Student: One residue stands out at this site, the glycine that ends the target's chain. The target is a DUF882 domain-containing protein, possibly just one domain of it: MTKNFKLKEFECKCGCDMPLEVYENIIKLASQLQFLRDYTGRPITINSAYRCPEHNEKVGGSKTSQHLLGKAADITIQSLKPAEVFVLIEDLIDMGHMLQGGLGLYDTFVHYDIRKTKARWNG

The starting design is a 94-residue minibinder: QKFRYEIYTLKLSRKKGGKLFFVRVIEREVPEKDEEEFKKVLKEFEELAKEFVEEAKNNGLVADVYILTVRSRSDGKRRKKLYLVMRIREPPSQ

In silico complex, binder last:
Amino acid sequence: MTKNFKLKEFECKCGCDMPLEVYENIIKLASQLQFLRDYTGRPITINSAYRCPEHNEKVGGSKTSQHLLGKAADITIQSLKPAEVFVLIEDLIDMGHMLQGGLGLYDTFVHYDIRKTKARWNG
Amino acid sequence: QKFRYEIYTLKLSRKKGGKLFFVRVIEREVPEKDEEEFKKVLKEFEELAKEFVEEAKNNGLVADVYILTVRSRSDGKRRKKLYLVMRIREPPSQ
Repeated sequence: MTKNFKLKEFECKCGCDMPLEVYENIIKLASQLQFLRDYTGRPITINSAYRCPEHNEKVGGSKTSQHLLGKAADITIQSLKPAEVFVLIEDLIDMGHMLQGGLGLYDTFVHYDIRKTKARWNG
Repeated sequence: QKFRYEIYTLKLSRKKGGKLFFVRVIEREVPEKDEEEFKKVLKEFEELAKEFVEEAKNNGLVADVYILTVRSRSDGKRRKKLYLVMRIREPPSQ
């Protein structure tokens, strides 16, 4: 995977196998999170990444969720508030250091995905 | 109007930043249904943001300011959190 991220951290919580296309997306996603990790020097916790269709439904996820494609991660960064993580990722995208995608601010985590089109929201 | 914001997000509008070397975050919570308190806090954050930006400019620095909101559900109470994120960086080189 990358220096600080292992494939297991991105696997569906249900323990199912991931499709090849999901694996390819996760490789790309992990490289983005590795840049963020290097930039902050702070450990990143992945709360949720790939969700298979069954698990996605169980947790109330959208049928069009980027988590279904292995393109999204819900993260926290050690000692940073979610608002700080949100503005940091936005800044890195604007600077061209991270891929454009979806970025959602929640009370306890930040959602980042690599859908290519810009999407911003808050919970 | 120096800042654009929505109840849920602050629009970011800066580009080509210099080295970042200071971050300060101010956080407030209000009851979800208290629109008057929400507006009051937002106004206070806007005034603080204006002062911060002007002070940075007077010192030859670049300030980036974000006003962000999020819904909170801690302890069974429905609230809104507002964040004022203020950052200082050196001007970009020419």

How do they meet?

Tutor: The binder's second strand runs along the target's Asn122 and that glycine, Gly123, while its side chains face Leu105, Asp107 and the helix carrying Ala83, Val87 and Asp91. All structures and outcomes here come from prediction, not laboratory measurement.

Student: In the binder, does changing isoleucine 7 to valine and leucine 68 to arginine favour binding or disfavour it?

Tutor: It strongly disfavours predicted binding, and no reliable pose emerges. Ile7 is a loop residue without steady contact, but Leu68, on the second strand, rests against the target's Ala83, Phe86 and Leu105. A charge probably suits that greasy patch poorly, though the changes aren't separated.

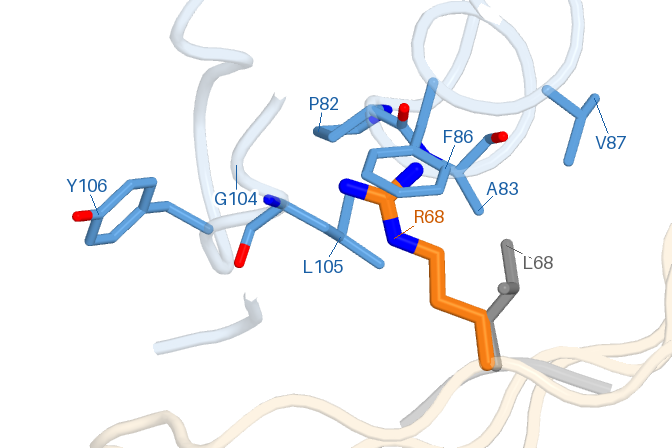
Leucine 68 to arginine, overlaid on the earlier pose near the target's Ala83, Phe86 and Leu105, with the old side chain gray, the new one orange and target residues blue. Dashes in these pictures mark polar contacts in a single prediction; the text counts only contacts that most of the models share.

Student: Do leucine 12 to lysine and leucine 68 to isoleucine help or hurt?

Tutor: They hurt badly in the prediction, leaving no dependable pose. Leu12 is in a loop with no steady contact. Isoleucine keeps position 68 greasy but branches nearer the backbone, so shape may matter, if the lysine isn't responsible.

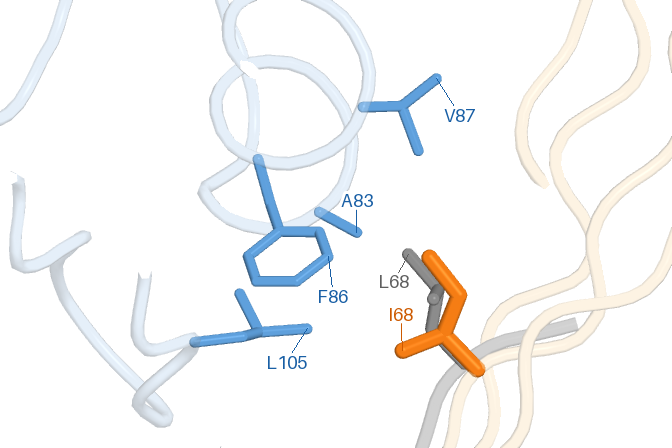
Leucine 68 to isoleucine, beside the target's Ala83, Phe86, Val87 and Leu105.

Student: Should valine 70 to proline be avoided?

Tutor: Yes, predicted binding drops steeply, with no trustworthy pose. Val70, also on the second strand, nestles against the target's Leu105, Tyr106 and Asp107. Proline lacks a backbone NH and may distort the strand.

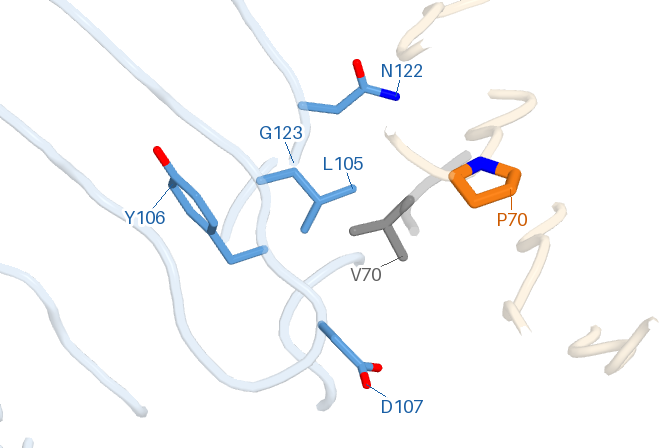
Valine 70 to proline, overlaid on the earlier pose near the target's Leu105, Tyr106 and Asp107.

Student: Does valine 70 to isoleucine impair binding?

Tutor: Yes, modelled binding is severely impaired, and the pose is again uncertain. Isoleucine adds just one carbon, which suggests little spare room against the target.

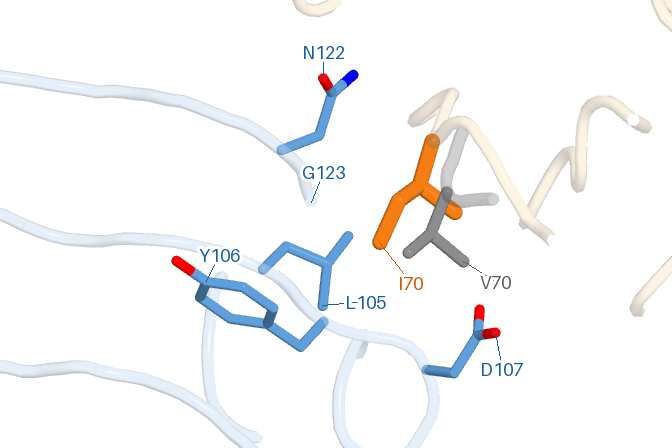
Valine 70 to isoleucine, beside the target's Leu105, Tyr106 and Asp107.

Student: Do valine 25 to methionine and leucine 68 to phenylalanine weaken or strengthen the grip?

Tutor: They weaken the predicted grip. On the first strand, position 25 trades the target's Glu84 for its Lys81. Phe68 keeps leucine's partners and adds Val87, so extra contact is no guarantee of gain. Either change could be the cause.

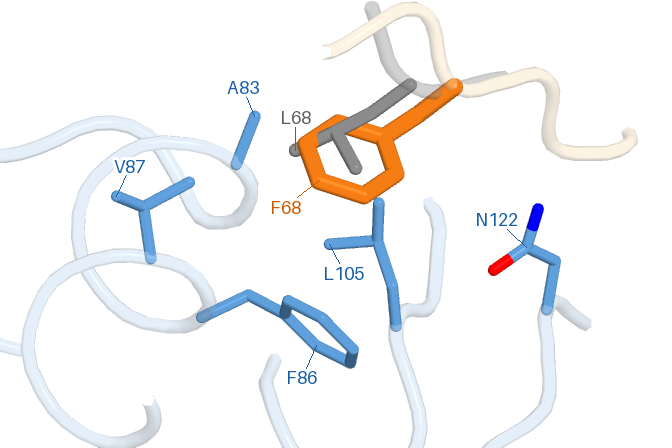
Leucine 68 to phenylalanine, with the target's Ala83, Phe86, Val87 and Leu105.

Student: Do lysine 16 to proline and aspartate 64 to lysine favour binding or disfavour it?

Tutor: They favour it in the prediction, and this design becomes the baseline. Loop position 16 has no steady contact either way. On the second strand, Asp64 has none, whereas Lys64 forms a salt bridge with the target's Asp91. Replacing a like charge with an opposite one is a plausible reason, though the proline may contribute.

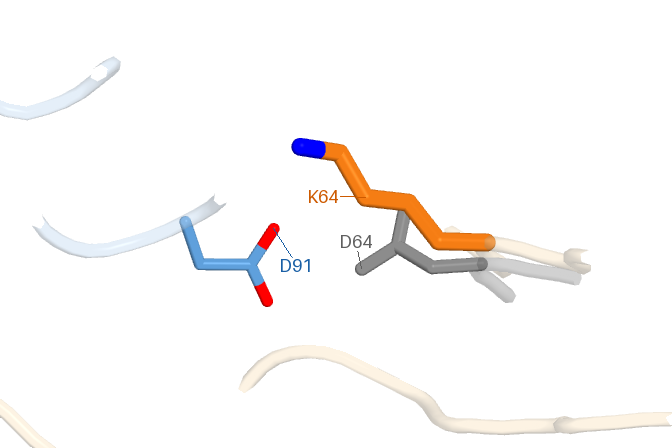
Aspartate 64 to lysine, with the target's Asp91.

Student: Do glutamate 27 to asparagine and leucine 68 to phenylalanine help or hurt?

Tutor: They hurt predicted binding greatly. The first strand loses Glu27's salt bridge to the target's Lys81, and Phe68 gains Val87 but leaves Ala83. The binder's Tyr66 also loses a hydrogen bond it makes to Asp91 in the baseline, and the binder's own Lys81 stops packing against Asp107. The blame can't be divided.

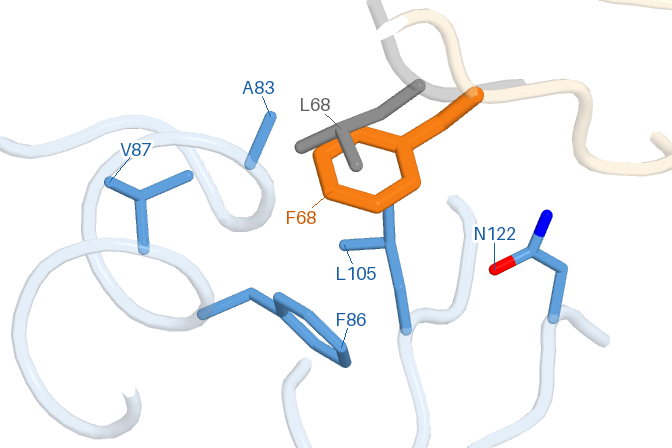
Leucine 68 to phenylalanine, near the target's Ala83, Phe86, Val87 and Leu105.

Student: Should leucine 68 to glutamate be avoided?

Tutor: Yes, computed binding falls sharply. Glu68 keeps the target's Leu105 and hydrogen-bonds to Asn122, but abandons Ala83 and Phe86. The binder shifts, and its Lys64 and Tyr66 lose their bonds to Asp91. This lone change suggests that a polar bond can't replace leucine's nonpolar fit.

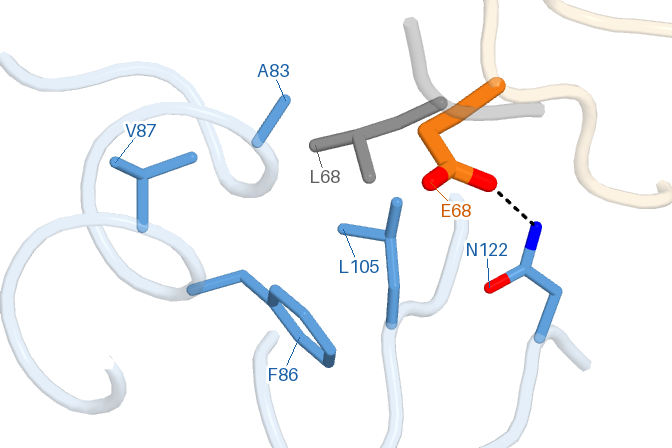
Leucine 68 to glutamate, among the target's Ala83, Phe86, Leu105 and Asn122.

Student: Does valine 70 to glutamate impair binding?

Tutor: Yes, heavily, according to the prediction, which finds no convincing pose. A longer, negative side chain probably fits poorly where valine meets the target's Leu105 and the acidic Asp107.

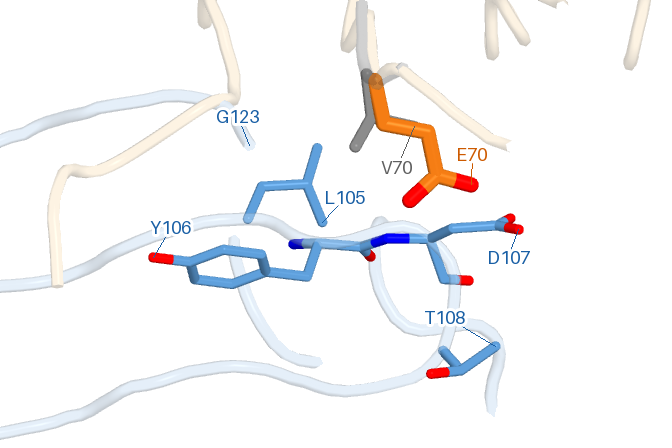
Valine 70 to glutamate, overlaid on the earlier pose near the target's Leu105, Tyr106 and Asp107.

Student: Do valine 70 to alanine and arginine 71 to lysine weaken or strengthen the grip?

Tutor: The modelled grip is much weaker, and the binder moves. Ala70 keeps the target's Leu105 but loses Tyr106, Asp107 and Gly123. Next door, Lys71 preserves arginine's packing and backbone hydrogen bond with Gly123. That points toward alanine being too small, without proving it.

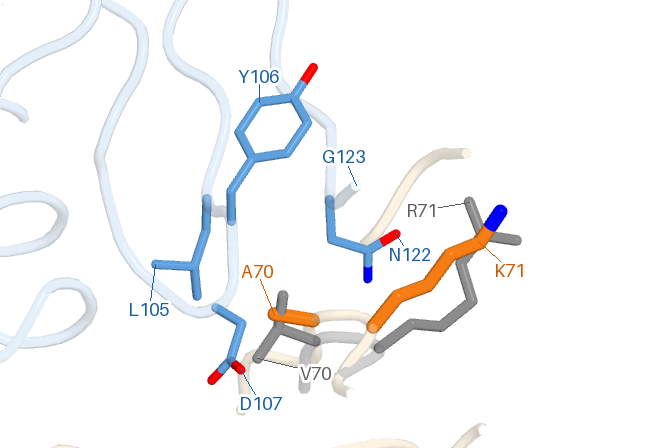
Valine 70 to alanine and arginine 71 to lysine, with the target's Leu105, Asp107 and Gly123.

Student: Do serine 13 to threonine and arginine 73 to glutamine favour binding or disfavour it?

Tutor: Neither, the prediction suggests, so the baseline stays. Loop residue Ser13 only grazes the target's Tyr39, Thr40 and Gly41, and threonine makes no steady contact. Position 73, on the second strand, brushes Asp107 either way. Little seems to be at stake at these edges.

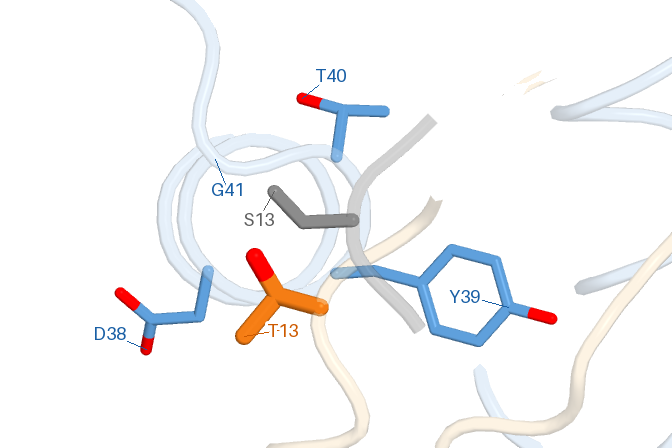
Serine 13 to threonine, near the target's Tyr39, Thr40 and Gly41.

Student: Do phenylalanine 22 to serine and lysine 81 to tyrosine help or hurt?

Tutor: They hurt, with a large predicted loss and a shifted pose. Phe22, on the first strand, covers the target's Val87 and Leu88, while the binder's Lys81, on the third, forms a salt bridge with Asp107. Neither replacement holds a steady contact, so nonpolar cover and a charge pair disappear together.

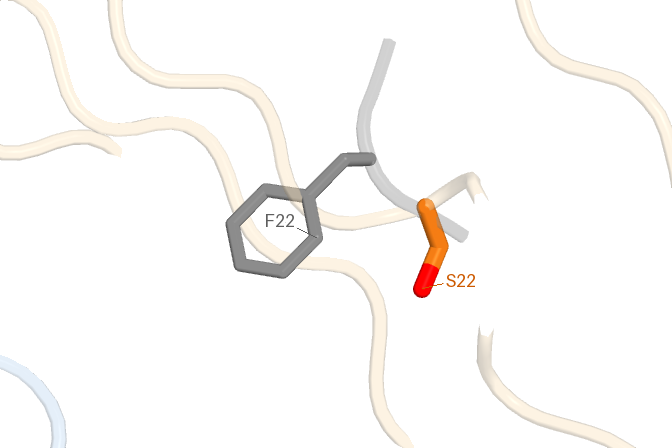
Phenylalanine 22 to serine, with the old binder overlaid on the new pose and no target residue near enough to draw.

Student: Should tyrosine 66 to serine be avoided?

Tutor: No, it boosts predicted binding and gives the new baseline. Tyr66, on the second strand, lies against the target's Val87 and hydrogen-bonds to Asp91, whereas serine scarcely reaches Val87. Meanwhile the binder's Leu10 gains contact with Leu88. Perhaps removing the ring lets the binder settle better, but the contacts don't fully explain it.

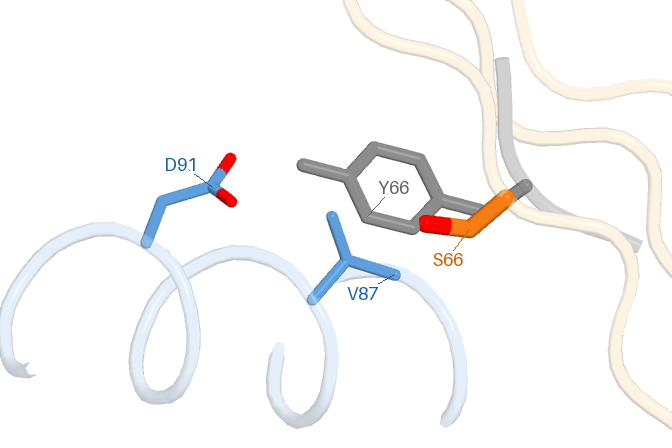
Tyrosine 66 to serine, with the target's Val87 and Asp91.

Student: On this baseline, does valine 70 to proline impair binding?

Tutor: Yes, the predicted loss is large. Pro70 leaves the target's Leu105, Tyr106 and Asp107 and merely skims Asn122. The flanking Thr69 and Arg71 lose their backbone hydrogen bonds to Asn122 and Gly123, consistent with a disrupted strand. New contacts elsewhere, such as Pro16 with the target's His97, don't compensate.

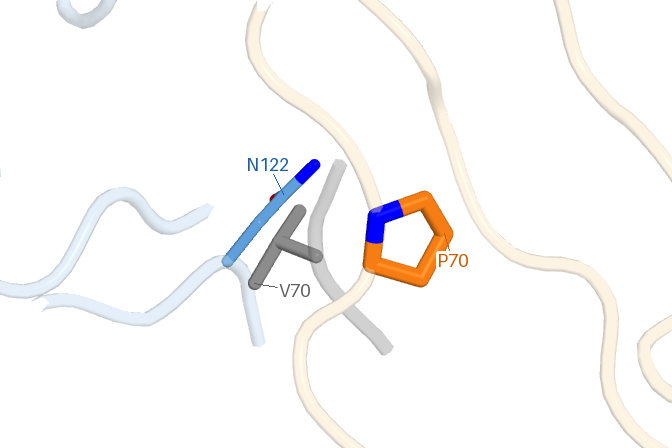
Valine 70 to proline near the target's Asn122, with the old binder overlaid on the new pose.

Student: Do arginine 14 to proline and valine 70 to proline together weaken or strengthen the grip?

Tutor: They weaken the computed grip, though less than Pro70 alone. In the loop, Pro14 meets the target's Tyr39, where arginine has no steady contact. The pose shifts and Thr69 pairs with Asn122's backbone, which may soften the loss, but valine's packing is still missing and Arg71 lets go of Gly123.

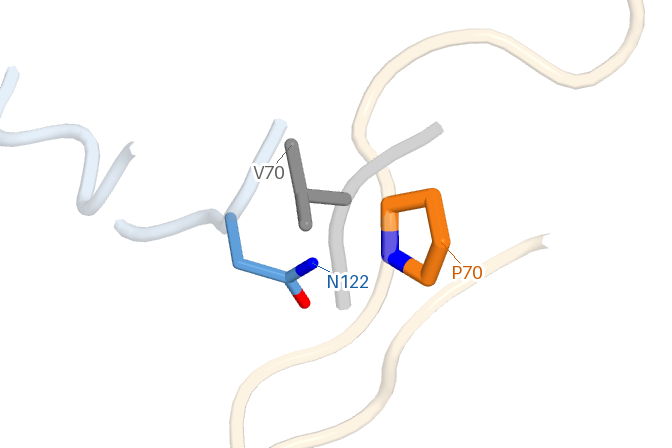
Valine 70 to proline beside the target's Asn122, with the old binder laid over the new pose.

Student: Do arginine 14 to proline and lysine 15 to leucine favour binding or disfavour it?

Tutor: Neither, as predicted, so they aren't kept. Pro14 makes no steady contact here. Its loop neighbour Lys15 touches the target's His97, and leucine adds Phe35, Tyr39 and Met95. However, the binder's Leu10 swaps Leu88 for Leu80, so gains and losses may cancel.

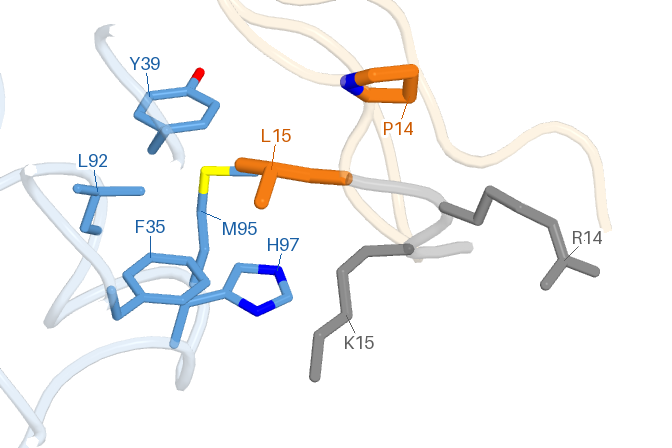
Lysine 15 to leucine and arginine 14 to proline, with the target's Phe35, Tyr39, Met95 and His97.

Student: Which design is best overall?

Tutor: The one combining lysine 16 to proline, aspartate 64 to lysine and tyrosine 66 to serine. It is predicted to bind far better than the start, with a confidently modelled interface: QKFRYEIYTLKLSRKPGGKLFFVRVIEREVPEKDEEEFKKVLKEFEELAKEFVEEAKNNGLVAKVSILTVRSRSDGKRRKKLYLVMRIREPPSQ

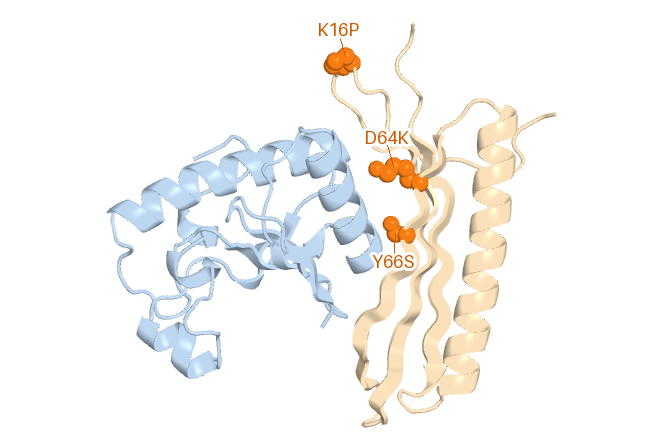
The final complex, with the target pale blue, the binder pale orange and side chains differing from the start as orange spheres.

Student: What does this target want from a binder?

Tutor: The predictions favour an intact strand whose Thr69 and Arg71 bond through the backbone to the target's Asn122 and Gly123. They favour closely fitted nonpolar side chains along it: Leu68 against Ala83, Phe86 and Leu105, and Val70 against Leu105, Tyr106 and Asp107.

Around that core, the best design keeps Phe22 over the target's Val87 and Leu88, and pairs opposite charges: Lys64 and Arg87 with the target's Asp91, the binder's Lys81 with Asp107, and Glu27 with the target's Lys81. Their separate contributions remain uncertain. Small serine is preferred to tyrosine at 66, and the loop around 13 to 15 seems tolerant.

The predictions argue against charge at 68 or 70, proline at 70, and reshaping either side chain, even conservatively.